# Substitutions in a minibinder against Csm2

The target was the bacterial type III-A CRISPR-associated protein Csm2.

Target sequence: MKPLDVPEDYVDAAEQVMKHLGQPDRQNPSRLRFSITTSKIRNILTLVSDIYNVESRRTAETMLPESNAKLQMLRIRILYEAGRDERDVKPFVEKSKLLEYIKGIQMNREKFIQFAHYMEALVAYHRYYGGRD

Starting binder: EESFAELFQEVLEPIKKGKNPNEELLEELQEFFEAYESGGPEAREAIKEAFREFLEFAREDASQ

This is the structural model for those sequences.
């Protein structure tokens, strides 16, 4: 697993992920069809949000050991879920580069905050382009 | 008190039972084990707690 930084233009990056993940909707050209549901993406975001609630209130450069342990375990949880759901979760995880971005945080609190915002942008564009529950 | 080595082995069982031996998952678990070995007391305790939480999730999932 290669560590990567979330792009500075992470909102644009999240949009491109959803455009590549979705299939054209022939009945409504402004929308996409997704195999993955918003609920499955939101399950991952909820775990990120728990860590975000702690870390966003701090000003230290380095994440708490508890926050980082939960974040690294999130990588394990994502890999487990992708292995169980190769149709829906695996393609999303691969195209969004979640595992690489998590590995790139390396306890840097501000990088984690940016990653959390990237996850929110992913959910927002999934819904914007017509993602279903 | 349960040792981390025991927790680590218990986490491996549900993953092997999943019939999808994900080499990437196993590699990441090994890195997590190494992080425990090199960590201080606070990091070690945090990692143990995270493994306990995952183990509870994985056992419930495997029992369905």
């Amino acid at each position: 697993m290669k560590p990567l930084d979330v792009p500075e233009d992470y909102v644009d990056a999240a949009e491109q992920v959803m455009k590549h993940l979705g299939q054209p909707d022939r009945q409504n050209p402004s929308r996409l069809r997704f195999s993955i549901t918003t609920s499955k993406i939101r399950n991952i975001l909820t775990l990120v949000s728990d860590i975000y609630n702690v870390e966003s209130r701090r000003t230290a450069e380095t994440m708490l050991p508890e926050s980082n342990a939960k974040l690294q375990m999130l990588r394990i949880r994502i890999l487990y879920e992708a292995g169980r759901d190769e149709r829906d979760v695996k393609p999303f995880v691969e195209k969004s580069k979640l595992l690489e971005y998590i590995k790139g945080i390396q306890m840097n609190r501000e990088k984690f905050i940016q990653f959390a915002h990237y996850m929110e942008a992913l959910v927002a564009y999934h819904r914007y382009y017509g993602g279903r529950d | 008190e349960e040792s981390f080595a025991e927790l680590f082995q218990e986490v491996l069982e549900p993953i092997k039972k999943g019939k999808n031996p994900n080499e990437e998952l196993l590699e990441e678990l090994q890195e997590f084990f190494e992080a425990y070995e090199s960590g201080g007391p606070e990091a070690r305790e945090a990692i143990k707690e995270a493994f306990r939480e995952f183990l509870e999730f994985a056992r419930e999932d495997a029992s369905q």

Every structure and binding outcome described here was computed, not measured.

## Trial 1: E13Q, N20Q, E28A and A50L

The starting binder was the first template. Its Glu13 lay outside the interface, Asn20 hydrogen-bonded to target Glu86, Glu28 formed salt bridges with target Arg75 and Lys103, and Ala50 touched target Ala69 and Met73. With these substitutions, predicted binding came out about equal to the template's, and they were not kept. The hydrogen bond and both bridges disappeared, but binder Glu24 took over the bridges, perhaps compensating.

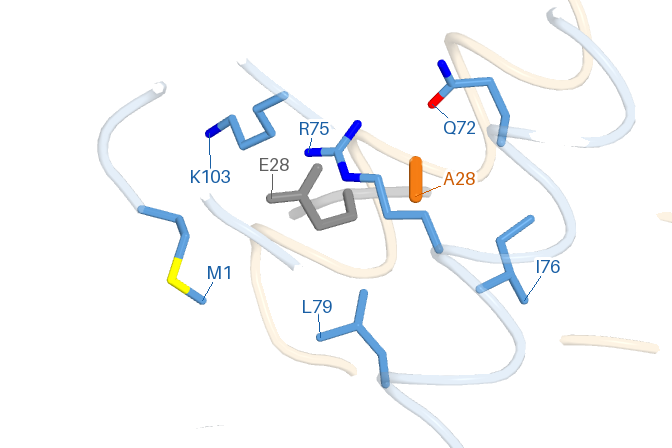
E28A near target Arg75 and Lys103, with the old side chain gray, the new one orange and target residues blue. Each close-up shows one of several predicted models, with close polar atoms joined by dashes; the description keeps to bonds found in a majority of the models.

## Trial 2: A43V and A50L

On the binder's third helix, Ala43 grazed target Pro65, while Ala50 met target Ala69 and Met73. Enlarging both rendered the binder less potent in the prediction. No reliable binding arrangement emerged, so contacts could not explain the loss.

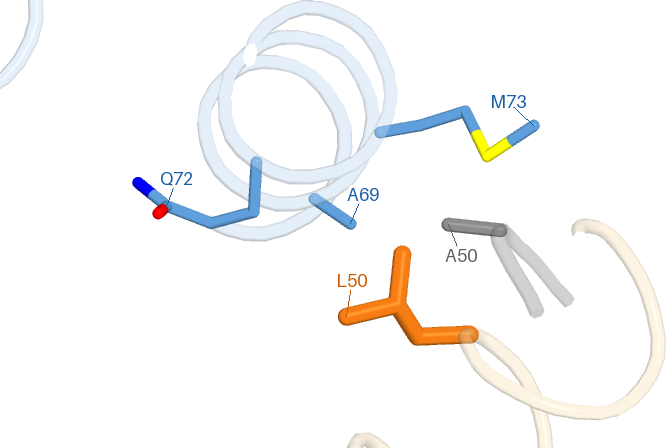
A50L with target Ala69, Gln72 and Met73.

## Trial 3: F32Y, G39S, F51L and A58V

Binder Phe32 rested against target Gln72, Met73 and Ile76, and Phe51 against Met73; Gly39 and Ala58 made no lasting contact. The short version: likely far better binding, and this design became the template. Tyr32 kept the ring's contacts and added a hydrogen bond to the backbone of target Ala69. Leu51 still met Met73, and Val58 reached target Tyr80. The hydrogen bond and added nonpolar contact plausibly helped, though no substitution was tested alone.

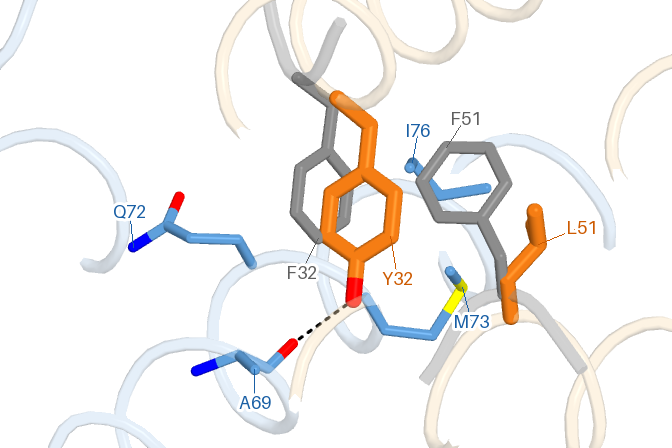
F32Y and F51L with target Ala69, Gln72, Met73 and Ile76.

## Trial 4: A43V and A46L

Binder Ala43 skimmed target Pro65, and Ala46 touched target Glu66. With both enlarged, predicted binding came out weaker than the template's. Both new side chains contacted Pro65, but binder Tyr32 lost its hydrogen bond. Extra bulk here may have disturbed the fit nearby.

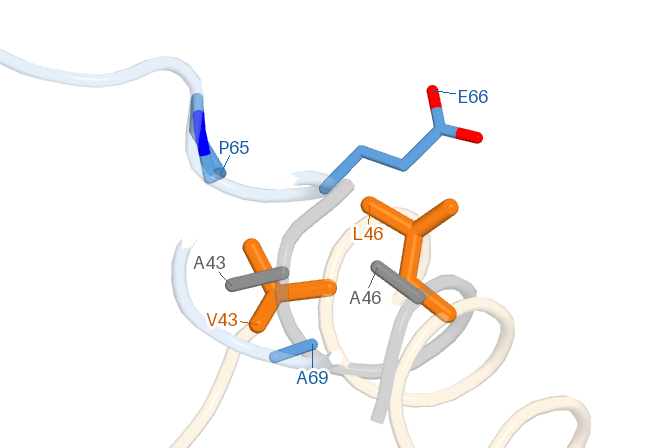
A46L and A43V with target Pro65, Glu66 and Ala69.

## Trial 5: E31R, A46V, F54W and V58M

Binder Glu31 paired with target Lys103, and Ala46 touched Glu66. Phe54 lay among target Met73, Ile76, Arg77 and Tyr80, and Val58 also met Tyr80. The substitutions left the binder far less potent in the model. Trp54 and Met58 kept the same partners, but Arg31 found none, binder Glu28 lost its Lys103 bridge, and binder Glu42 approached target Glu66. Poorer electrostatics and crowding may both have contributed.

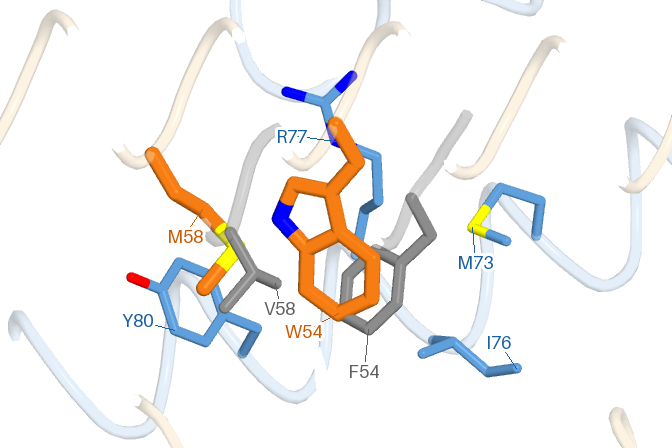
F54W and V58M with target Met73, Ile76, Arg77 and Tyr80.

## Trial 6: I15S and D61I

Binder Ile15 leaned on target Tyr80, while Asp61 hydrogen-bonded to that tyrosine and formed a salt bridge with target Arg84. In short, binding was likely far worse. Ser15 lost contact, and Ile61 touched Arg84 without being able to form either polar bond. Stripping two partners from Tyr80 and one charge pair probably accounted for the decline.

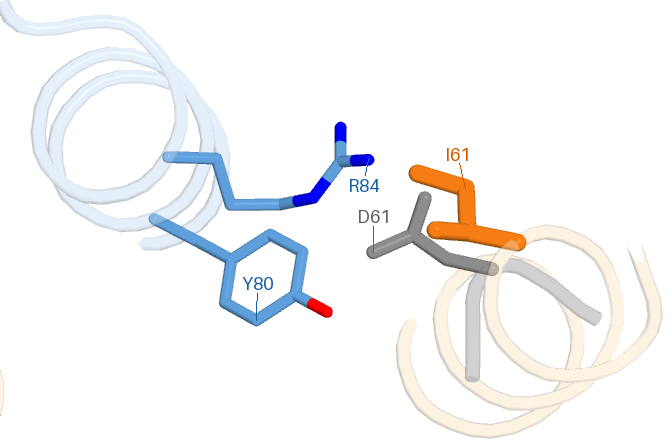
D61I with target Tyr80 and Arg84.

## Trial 7: E24Q, L25I, E31R and V58F

Binder Glu24 touched target Met1 and Leu79, and Leu25 touched Ile76, Leu79 and Tyr80. Glu31 paired with target Lys103, and Val58 met Tyr80. With these changes, modelled binding came out weaker than the template's. Gln24 lost Met1, Ile25 lost Ile76, and both Lys103 bridges vanished, while Phe58 gained no new partner. Isoleucine, branched nearer the backbone, may have fitted less well than leucine, but the effects were inseparable.

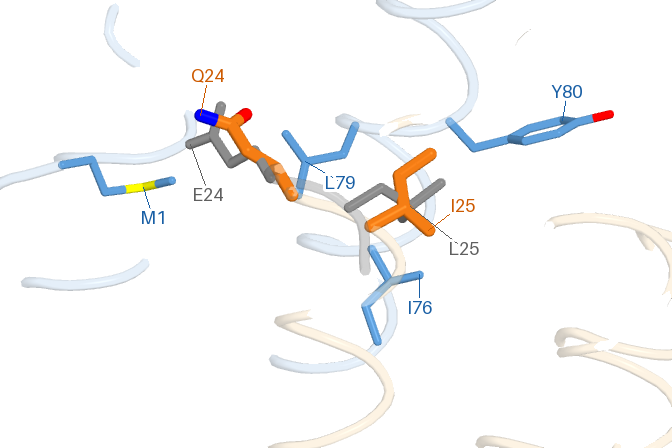
L25I and E24Q with target Met1, Ile76, Leu79 and Tyr80.

## Trial 8: E24M and L29E

On the binder's second helix, Glu24 met target Met1 and Leu79, and Leu29 covered target Ile76. This pair rendered the binder far less potent in the prediction. Met24 kept its partners, but Glu29 made no lasting contact, the binder shifted, and its Tyr32 lost the hydrogen bond. Burying a carboxylate against a hydrocarbon surface is costly, making L29E the likelier cause.

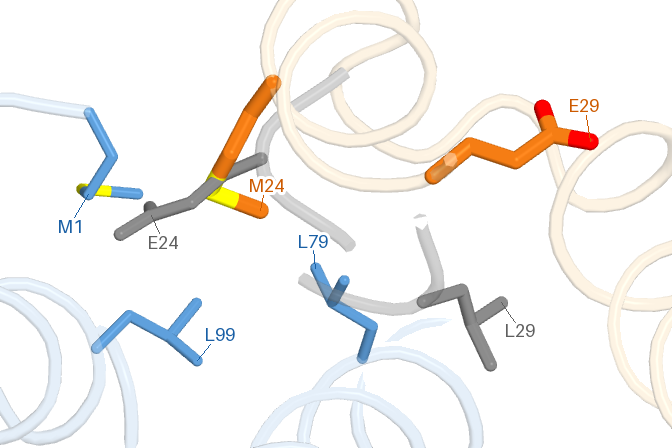
E24M and L29E with target Met1, Leu79 and Leu99, the old binder overlaid on the new pose.

## Trial 9: E31R and I47V

Binder Glu31 bridged to target Lys103, and Ile47 brushed target Ala69. The short version: likely worse binding. Val47 remained marginal, whereas Arg31 sat near the like-charged target Arg75, and both Lys103 bridges were lost again. Reversing the charge beside this basic patch was the more plausible cause.

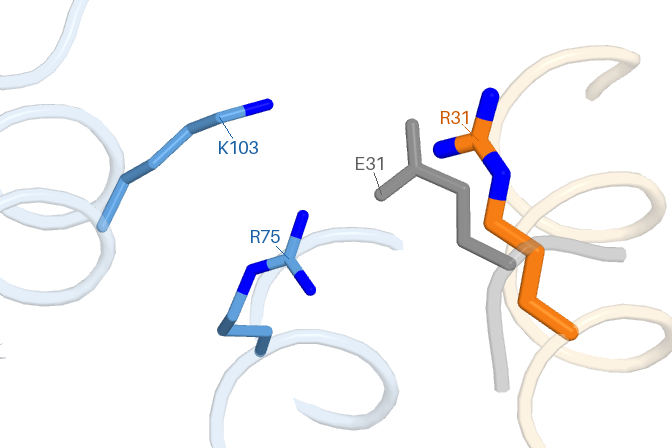
E31R with target Arg75 and Lys103.

## Trial 10: E31Y and A50W

Binder Glu31 paired with target Lys103, and Ala50 faced target Ala69 and Met73. With aromatics at both positions, predicted binding came out far weaker than the template's. The complex could not be modelled reliably. Tryptophan may have been too large, and a charge pair was removed, but no contacts were available to confirm either explanation.

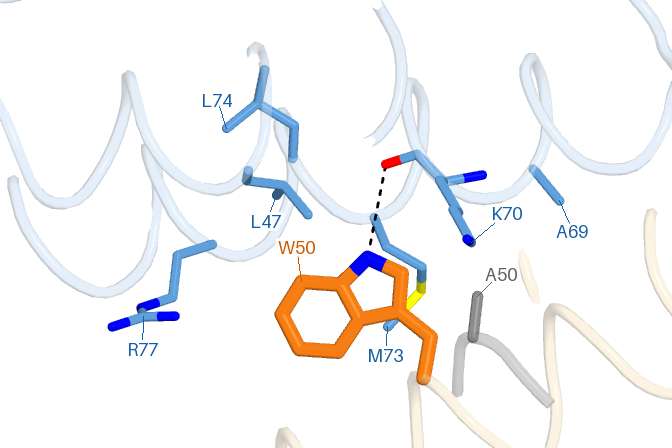
A50W with target Leu47, Ala69, Lys70, Met73 and Arg77.

## Trial 11: Y32M and V58I

Binder Tyr32 hydrogen-bonded to target Ala69 and touched Gln72, Met73 and Ile76; Val58 met target Tyr80. The substitutions made the binder less potent in the model. Ile58 kept its contact, but Met32 lost both the hydrogen bond and Gln72, suggesting that a flexible nonpolar chain could not replace the ring and its hydroxyl.

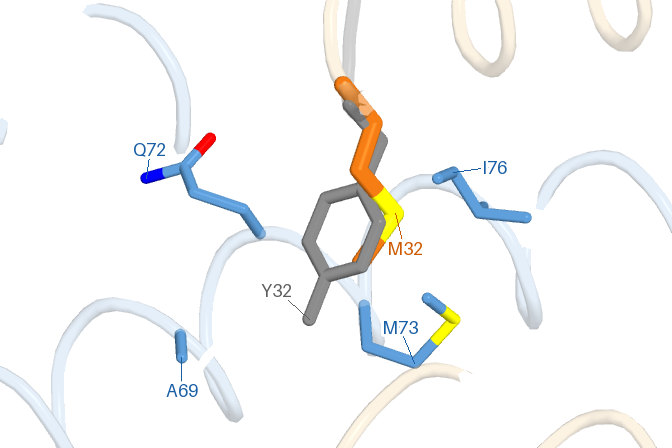
Y32M with target Ala69, Gln72, Met73 and Ile76.

## Trial 12: A35L and A50L

Binder Ala35 had no lasting target contact, and Ala50 touched target Ala69 and Met73. In brief, binding was likely better, and this design became the template. Leu35 reached target Gln72, Leu50 added Lys70, and binder Glu31 gained a bridge to Arg75, although Leu51 left Met73. Broader nonpolar coverage probably helped. A50L had brought no gain in trials 1 and 2, so any benefit apparently depended on its companions, perhaps Leu35 or the substitutions from trial 3.

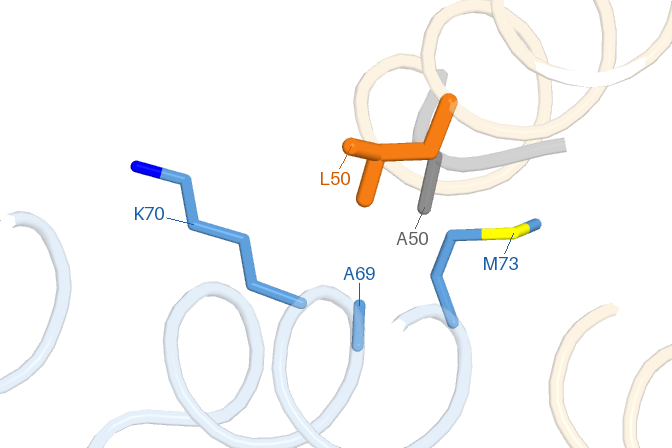
A50L with target Ala69, Lys70 and Met73.

## Trial 13: Y32V and F57W

Binder Tyr32 spanned target Ala69, Gln72, Met73 and Ile76, while Phe57 lay against target Arg77, Tyr80 and Glu81. With this pair, computed binding came out far weaker than the template's. Trp57 kept its partners and added a hydrogen bond to Glu81. The short Val32 lost Gln72 and Ala69, including the backbone hydrogen bond, making it the likelier cause.

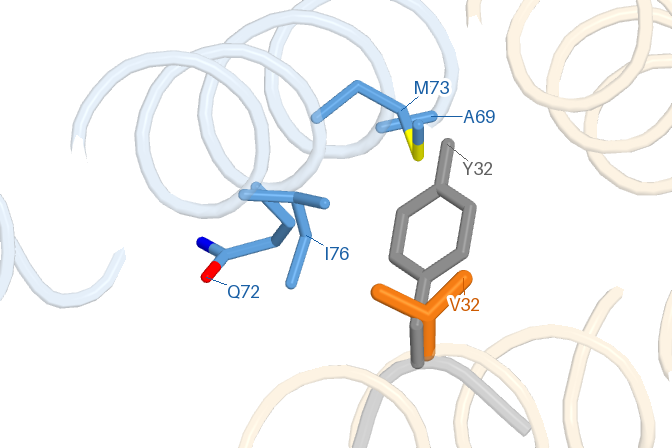
Y32V with target Ala69, Gln72, Met73 and Ile76.

## Trial 14: L7I, N20R, E28A and F57Q

Binder Leu7 lay outside the interface, and Asn20 touched target Gly83. Glu28 bridged to target Arg75 and Lys103, and Phe57 met Arg77, Tyr80 and Glu81. The substitutions rendered the binder more potent in the prediction, and this design became the template. Arg20 formed a salt bridge with target Glu86, despite nearby Lys90, and Gln57 hydrogen-bonded to Glu81 while still touching Tyr80. These bonds may have outweighed the loss of Glu28's bridges, also tolerated in trial 1. Binder Glu31 released Lys103 but held Arg75.

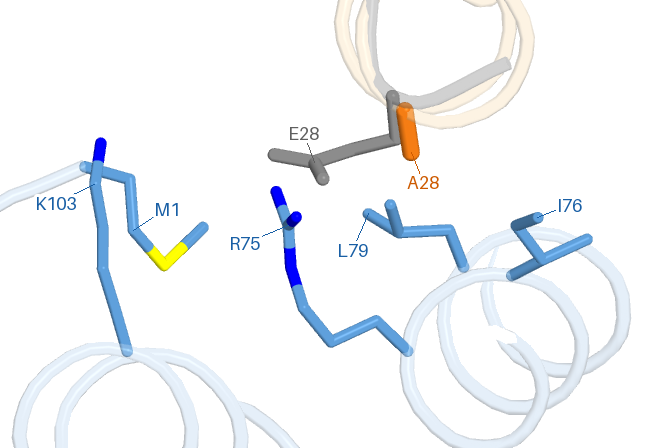
E28A with target Arg75, Ile76, Leu79 and Lys103.

## Trial 15: L29I, E31D, Y32R and L35M

Along the binder's second helix, Leu29 met target Ile76, Glu31 paired with Arg75, Tyr32 hydrogen-bonded to Ala69, and Leu35 touched Gln72. The short version: likely far worse binding. No dependable complex was obtained, leaving the cause uncertain, although arginine at position 32 would have brought charge to a largely nonpolar site.

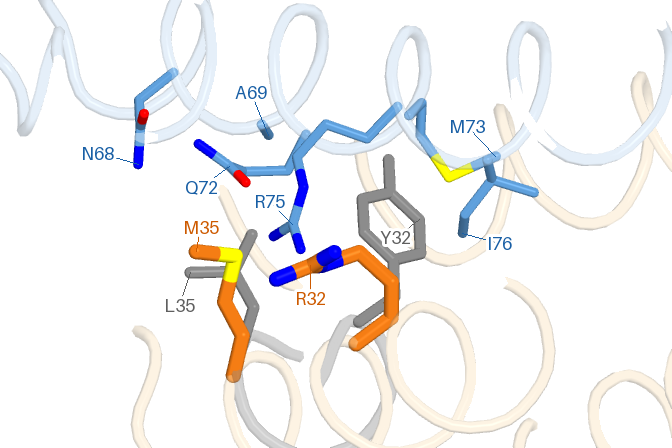
Y32R and L35M with target Ala69, Gln72, Met73, Arg75 and Ile76.

## Trial 16: N22L and F54Y

Binder Asn22, in a loop, grazed target Leu79 and Gly83, while Phe54 contacted Met73, Ile76, Arg77 and Tyr80. With these substitutions, predicted binding came out far weaker than the template's. Leu22 made no lasting contact, Tyr54 lost Ile76 and Tyr80, and binder Gln57 lost its hydrogen bond. The added hydroxyl may have displaced the ring from a closely fitting site.

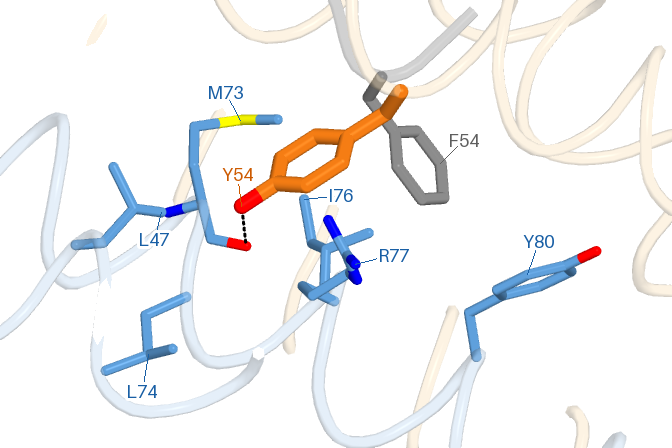
F54Y with target Met73, Ile76, Arg77 and Tyr80.

## The final design

The best design came from trial 14 and carried the substitutions of trials 3, 12 and 14. It was predicted to bind far better than the starting binder, with a confidently modelled interface.

Final binder: EESFAEIFQEVLEPIKKGKRPNEELLEALQEYFELYESSGPEAREAIKELLREFLEQVREDASQ

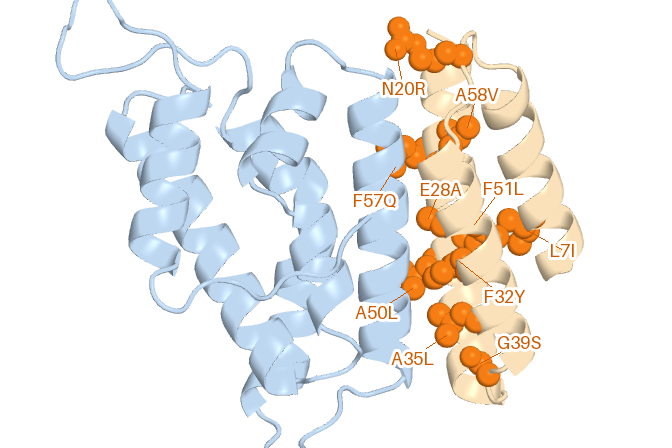
The final complex, with the target pale blue, the binder pale orange and side chains differing from the start as orange spheres.

## What Csm2 wants from a binder

The predictions favored nonpolar coverage of the target helix bearing Ala69, Met73, Ile76, Leu79 and Tyr80. Binder Leu25, Leu29, Tyr32 and Phe54 formed the core, with Tyr32 also hydrogen-bonding to the target backbone. Leu35, Leu50 and Val58 extended it with moderately sized hydrophobic side chains.

At the rim, the favored design matched polar partners: binder Glu31 with target Arg75, Asp61 with Tyr80 and Arg84, Arg20 with Glu86, and Gln57 with Glu81. The salt bridges at binder position 28 appeared dispensable.

Because substitutions were always combined, the cautions are inferences. The predictions disfavored charge at binder position 29, arginine at 31, replacing Tyr32 or Asp61, larger rings at 54, tryptophan at 50, and added bulk at 43 and 46.